Antibody Fv designs against a PIN domain-containing protein

The target was a PIN domain-containing protein from a Candidatus Woesearchaeota archaeon.

Target sequence: MNYFFDTYALIELIEGNEQYKKYFSETVITLRDNLAEMYYFLLKTYGEKKALFYCEKFSRIVVDFPLSAISKAMLFRYANKKKKLSYIDSFGYTYALEHDLAFVTGDRAFKGMKNVEIVR

Starting Fv, numbered sequentially along each chain: VH: EVQLVESGGGLVQPGGSLRLSCAASGYTISEYTTNWVRQAPGKGLEWVGMITPGARYIRYNQKFKDRFTISVDKSKNTLYLQMNSLRAEDTAVYYCARRDSSPSDNAFGYWGQGTLVTVSS VL: DIQMTQSPSSLSASVGDRVTITCRASKTVYDFLAWYQQKPGKAPKLLIYSADKLHSGVPSRFSGSGSGTDFTLTISSLQPEDFATYYCQQNFETPPTFGQGTKVEIK

Here is the predicted structure of the unmutated complex.
């Protein structure tokens, strides 16, 4: 099974969360915007060197989010506005759903949604 | 200028509790990762734990996980280390430390002077 | 956890000597390696970051080298103020870990 990692999942993988070991042999993808969020977190937390290191390491698993997918992502966000989902999570989840990927996140706002694995 | 000042050390009996403070000046403590590092007399440096910006993550050296708690009071620009169930092995100077203001690396460029904790009956 | 091993644990040297201290990591830390100097009763002071980059205000007689698992701190001509304990630290993974220290003493 192919997996989509949101920003939380990328950071937990970097931090060595044991619950993420099962993904080491799996195909994982993410979006450019998730990498940008990860970079900013690492920059604040550990400085530019670590941020750049992981940005370069994960650049090969980045996929393009097509313009044609914007409407579906934003309709999803609108339909779930009480959950206060970010634009980036809405892009990531709807991309994962469209491509039959498991959306890996720590955000319990996604509990019960199709194709979601909540890993904290 | 960036300064870190630890306080709250002292003599405590085994099984007791103590709260250390790390008062920051010259910057906003919640904007940088702050680390607690300890050094037993005549021994090397040992990382105790850290709190990341905005307290997004609080991480502990596994050997202290259930006994030590890190917290922050933004209004006082101060970090705390709550130590419970203290043992003789916890006798050490406790430092708070932070990365340099340069965004390039995570090496600890700023250290406080340390505060001594002695656990003895 | 990544174990950091320093060698030697102590050494004796004279003013003017070239001093070399090594540090080995149990797995690659790439170049995420720092060196600190500590004098008795004082907090550690950062000397080298990113394996080979000199921290601001540190004399040029200090240098660092290495990557991956093997690292070296060199003092090209030991001065009286350099008698101290030196620690390496990896800051690649959490928990960041320190070597056990190398004490440099007056011969």
């Amino acid at each position: 099974m192919n997996y989509f990692f949101d920003t939380y999942a990328l950071i937990e993988l970097i931090e060595g969360n044991e619950q993420y070991k099962k993904y080491f042999s799996e195909t994982v993808i993410t979006l450019r915007d998730n990498l940008a969020e990860m970079y900013y977190f690492l920059l604040k937390t550990y400085g530019e060197k670590k941020a750049l290191f992981y940005c370069e390491k994960f650049s090969r698993i980045v996929v393009d989010f097509p313009l044609s997918a914007i409407s579906k992502a934003m309709l999803f966000r609108y339909a779930n506005k009480k959950k206060k989902l970010s634009y980036i999570d809405s892009f990531g989840y709807t991309y994962a759903l469209e491509h039959d990927l498991a959306f890996v996140t720590g955000d319990r706002a996604f509990k019960g949604m199709k194709n979601v694995e909540i890993v904290r | 200028e960036v300064q870190l000042v630890e306080s709250g050390g002292g003599l405590v009996q085994p099984g007791g509790s103590l709260r250390l403070s790390c008062a920051a000046s010259g910057y906003t403590i919640s904007e940088y990762t702050t680390n607690w590092v300890r050094q037993a007399p005549g021994k090397g440096l040992e990382w105790v734990g850290m709190i990341t910006p905005g307290a997004r993550y609080i991480r502990y050296n596994q050997k202290f996980k259930d006994r030590f708690t890190i917290s922050v009071d933004k209004s006082k620009n101060t970090l705390y280390l709550q130590m419970n169930s203290l043992r003789a092995e916890d006798t050490a100077v406790y430092y708070c430390a932070r990365r340099d203001s340069s965004p390039s690396d995570n090496a600890f460029g700023y250290w406080g002077q340390g505060t001594l904790v002695t656990v003895s009956s | 956890d990544i174990q950091m091993t320093q060698s030697p644990s102590s050494l004796s040297a004279s003013v003017g000597d070239r001093v070399t201290i090594t540090c080995r990591a149990s797995k690659t830390v790439y170049d995420f390696l720092a060196w600190y100097q500590q004098k008795p009763g004082k907090a550690p002071k950062l000397l080298i970051y990113s394996a080979d980059k000199l921290h601001s205000g540190v004399p040029s007689r200090f240098s660092g080298s290495g990557s991956g698992t093997d690292f070296t701190l060199t003092i090209s001509s030991l001065q009286p103020e350099d008698f101290a304990t030196y620690y390496c630290q990896q800051n690649f993974e959490t928990p960041p870990t320190f070597g056990q220290g190398t004490k440099v003493e007056i011969k």

All structures and effects on binding described here were computed, and none was measured.

The first design made the heavy-chain swap R99E in CDR-H3, where Arg99 had hydrogen-bonded to the backbone of target Leu43. It ranked far worse than the start. No reliable binding arrangement emerged, possibly because glutamate reverses the charge and cannot donate a hydrogen bond to a backbone carbonyl.

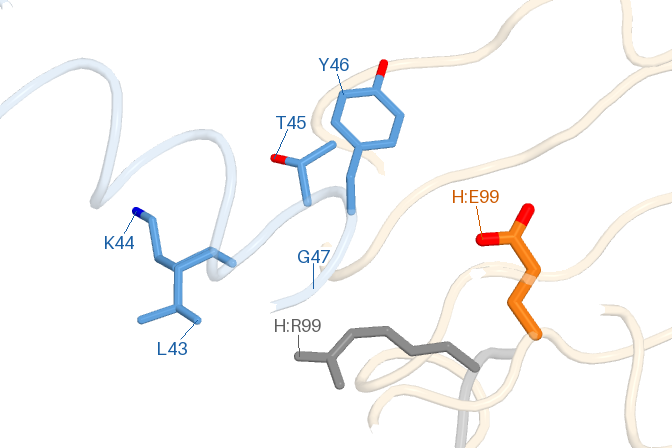
Heavy-chain R99E beside target Leu43 through Gly47, with the old side chain gray, the new one orange and target residues blue. In every panel, a dashed line is a polar contact in that particular model; the text goes by what most predictions agree on, which may be fewer bonds.

Heavy-chain N106V replaced an asparagine that lay against target Tyr46 and shared a backbone hydrogen bond with it. This design came out far behind the start in the prediction. Valine kept the packing but lost the bond, so its branched side chain may have shifted the loop.

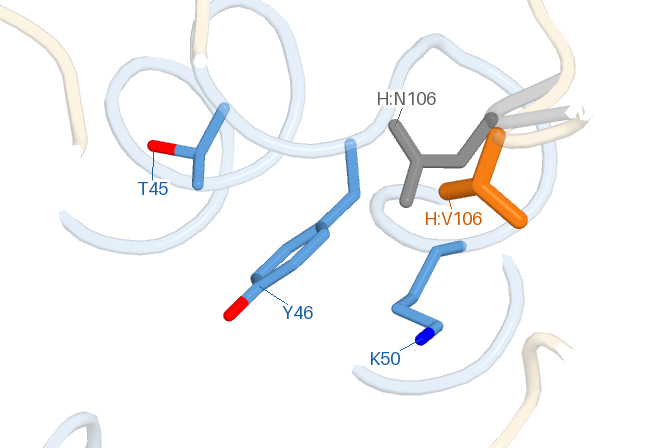
Heavy-chain N106V with target Thr45, Tyr46 and Lys50.

In CDR-H2, heavy-chain T52H changed a threonine resting on target Thr45. The swap was predicted to be advantageous, and the design became the running best. Histidine still met Thr45 and also hydrogen-bonded to the backbone of target Lys44, while heavy-chain Tyr57 gained a bond to target Glu15. The longer polar side chain probably helped by reaching the end of the target helix, although neighboring contacts also rearranged.

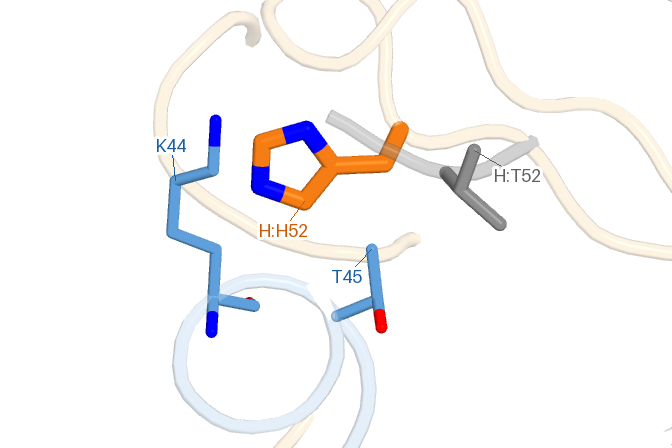
Heavy-chain T52H with target Lys44 and Thr45.

Light-chain T94L, in CDR-L3, removed a threonine that hydrogen-bonded to target Glu15. It ranked level with the running best and was not kept. Leucine only grazed target Tyr46, but heavy-chain Arg59 formed a salt bridge with Glu15, which may have offset the loss.

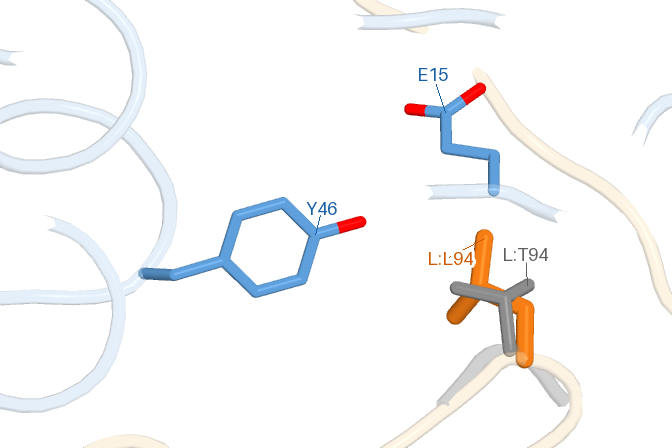
Light-chain T94L with target Glu15 and Tyr46.

Heavy-chain N106K altered Asn106, which in the running best simply packed against target Tyr46. The design scored below the running best. Lysine found no lasting partner, and heavy-chain Ser104 and Asp105 lost their backbone bond and salt bridge, respectively, to target Lys49. As with valine, the likely problem was a disturbed CDR-H3, here perhaps aggravated by positive charge near the target's lysines.

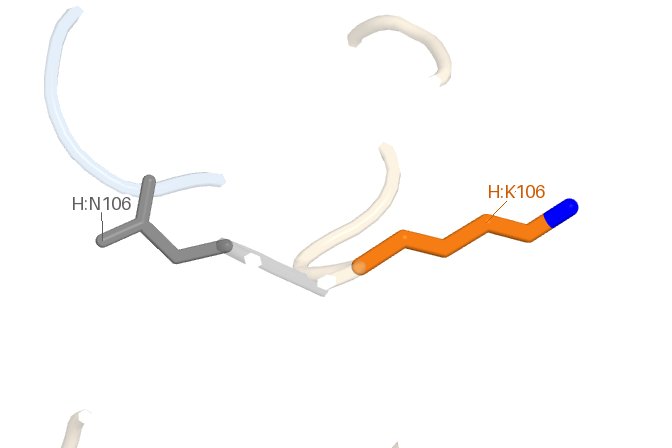
Heavy-chain N106K, with the old binder laid onto the new pose and no target residue near enough to draw.

Light-chain F92D exchanged a phenylalanine that leaned on target Phe53 and hydrogen-bonded through its backbone to target Lys50. This design came out ahead in the prediction and took over as the running best. Aspartate held the backbone bond and added a hydrogen bond to target Tyr54. Light-chain Tyr30 now bonded to target Lys57, and light-chain Phe32 reached Tyr54. A small acid plausibly suited this lysine-rich helix, especially as those two rings still covered Phe53.

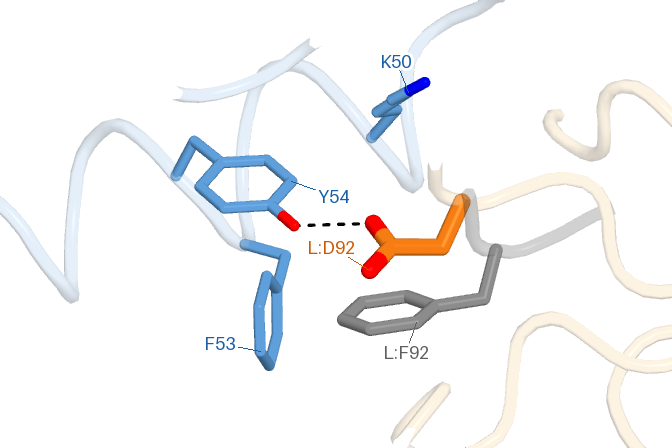
Light-chain F92D with target Lys50, Phe53 and Tyr54.

Light-chain T94I was tried where threonine now bonded to target Glu15 through both backbone and side chain. It was predicted to be tolerated, with no real gain, and was set aside. Isoleucine preserved the backbone bond and packed against Glu15, which again paired with heavy-chain Arg59. The threonine hydroxyl thus appeared dispensable.

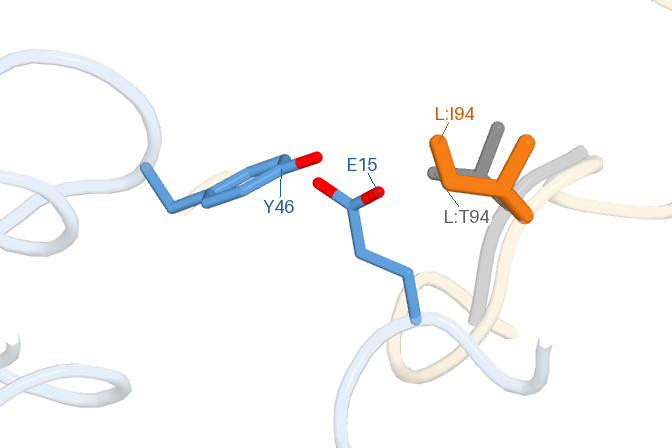
Light-chain T94I with target Glu15 and Tyr46.

The next design combined heavy-chain R59H with light-chain Y30I and N91D. Arg59 had formed a salt bridge with target Glu12, Tyr30 had contacted target Phe53 and Lys57, and Asn91 had only brushed target Lys50. The combination ranked far worse than the running best, and the model could not place it with confidence. Losing the arginine's charge or the tyrosine's ring could have mattered, but this design could not separate the causes.

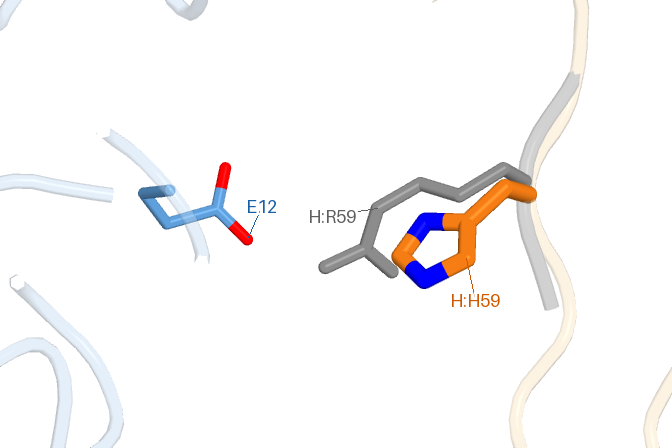
Heavy-chain R59H near target Glu12, with the variant laid onto the earlier design's pose.

Light-chain S50Y enlarged a CDR-L2 serine that hydrogen-bonded to target Lys49. The swap was predicted to be damaging. Tyrosine lay against the lysine without bonding to it, and Lys49 also lost its salt bridge to heavy-chain Asp105 and its bond to the backbone of light-chain Asp31. The ring probably crowded the polar groups around that lysine.

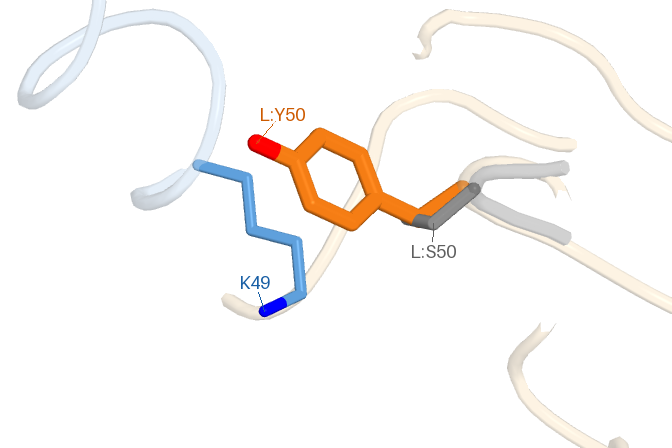
Light-chain S50Y with target Lys49.

In CDR-L1, light-chain Y30Q replaced the tyrosine that packed on target Phe53 and bonded to target Lys57. It scored below the running best. Glutamine still touched Phe53 but missed Lys57, and light-chain Phe32 slipped off target Tyr54, suggesting that a flexible amide could not stand in for the ring and its hydroxyl.

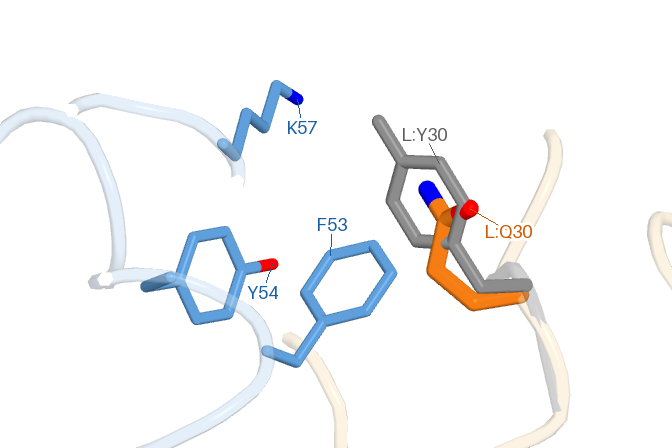
Light-chain Y30Q with target Phe53, Tyr54 and Lys57.

Light-chain Y30I, this time alone, removed the same tyrosine from target Phe53 and Lys57. The design fell far behind the running best in the prediction and yielded no dependable pose. Hydrophobicity alone seemed insufficient here, and this swap could by itself have accounted for the earlier combination's decline.

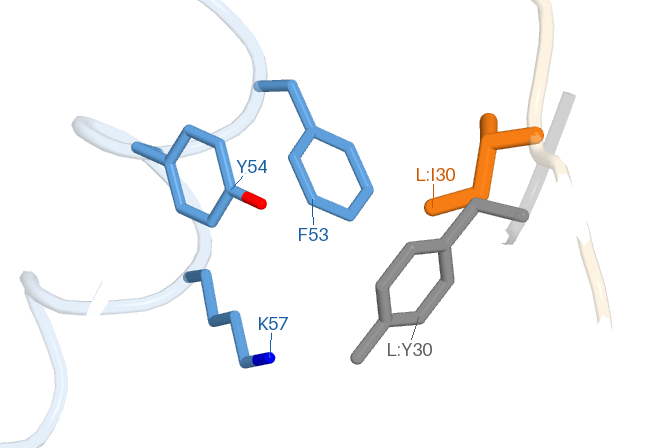
Light-chain Y30I with target Phe53, Tyr54 and Lys57.

Heavy-chain S102D and P103T were then joined with light-chain T94L. Neither Ser102 nor Pro103 had a persistent target contact, while Thr94 bonded to target Glu15. The design ranked better and became the running best, carrying all three swaps forward. Leucine kept the backbone bond and packed on Glu15, heavy-chain Arg59 gained a salt bridge to it, and the backbone of light-chain Asn91 bonded to target Lys50. The new heavy-chain residues made no stable contact. Since T94I had produced similar contacts without a gain, and T94L had been neutral in an earlier background, the contacts did not explain the improvement, and no single swap could be credited.

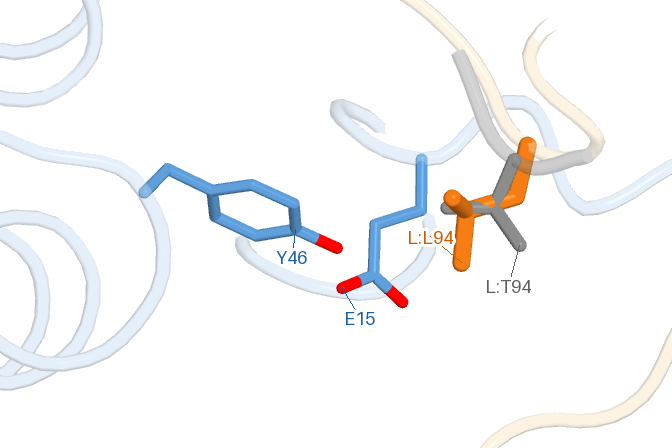
Light-chain T94L, as part of the combined design, with target Glu15 and Tyr46.

Heavy-chain T33Y changed a CDR-H1 threonine that hydrogen-bonded to the backbone of target Thr45. It scored far below the running best. Tyrosine bonded to and packed against Thr45, but heavy-chain His52 lost its hold on both that residue and target Lys44. The bulky ring had probably displaced the histidine.

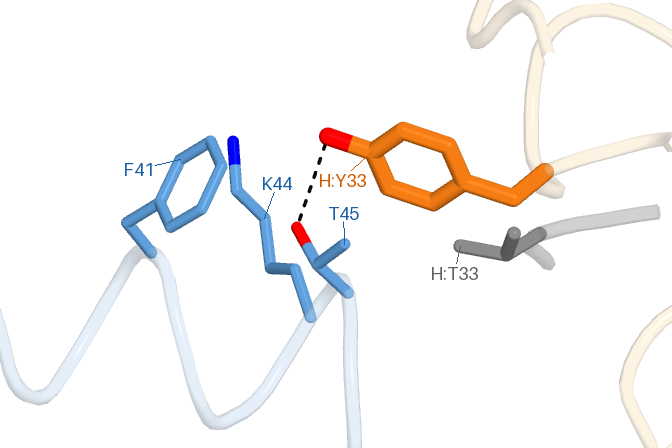
Heavy-chain T33Y with target Phe41, Lys44 and Thr45.

Another design brought together heavy-chain A55E, Y57H and N106P. Ala55 had lightly touched target Lys44 and Thr45, Tyr57 had bonded to target Glu15 and packed on it and target Phe41, and Asn106 had rested on target Tyr46. The set came out about even in the prediction and was not adopted. Glutamate formed a salt bridge with Lys44, histidine retained the Glu15 bond and Phe41 packing, and proline stayed on Tyr46, while light-chain Phe32 left target Tyr54. Gains and losses may have cancelled. Proline's acceptance in this company suggested that position 106 did not strictly need asparagine.

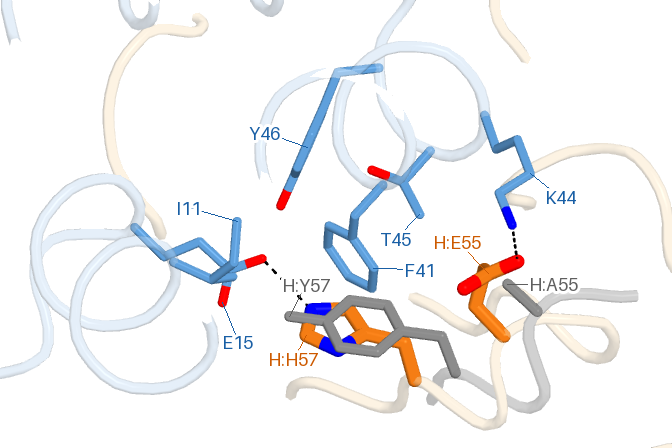
Heavy-chain Y57H and A55E with target Ile11, Glu15, Phe41, Lys44, Thr45 and Tyr46.

The best design overall carried heavy-chain T52H, S102D and P103T with light-chain F92D and T94L. It ranked far better than the start and had a confidently predicted interface.

Its sequence was: VH: EVQLVESGGGLVQPGGSLRLSCAASGYTISEYTTNWVRQAPGKGLEWVGMIHPGARYIRYNQKFKDRFTISVDKSKNTLYLQMNSLRAEDTAVYYCARRDSDTSDNAFGYWGQGTLVTVSS VL: DIQMTQSPSSLSASVGDRVTITCRASKTVYDFLAWYQQKPGKAPKLLIYSADKLHSGVPSRFSGSGSGTDFTLTISSLQPEDFATYYCQQNDELPPTFGQGTKVEIK

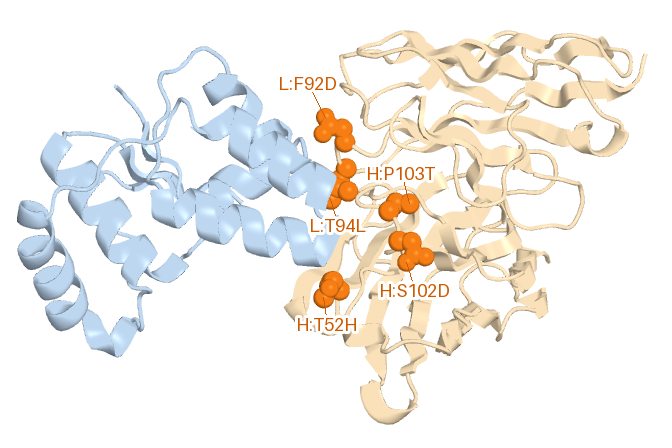
The whole final complex, with the target pale blue, the binder pale orange and side chains that differ from the start as orange spheres.

The predictions favored small or acidic partners around target Lys49, namely heavy-chain Asp105 and light-chain Asp31 and Ser50. Along target Phe53, Tyr54 and Lys57, they favored tyrosine at light-chain 30 and aspartate at 92, with light-chain Phe32 packing alongside. At target Lys44 and Thr45, the preferred pairing was histidine at heavy-chain 52 beside a small threonine at 33. Target Glu12 and Glu15 were met by heavy-chain Arg59, with heavy-chain Tyr57 also bonding to Glu15, while light-chain 94 accepted threonine, leucine or isoleucine. The predictions argued against glutamate at heavy-chain 99, valine or lysine at heavy-chain 106 beside target Tyr46, bulky rings at heavy-chain 33 or light-chain 50, and giving up light-chain Tyr30.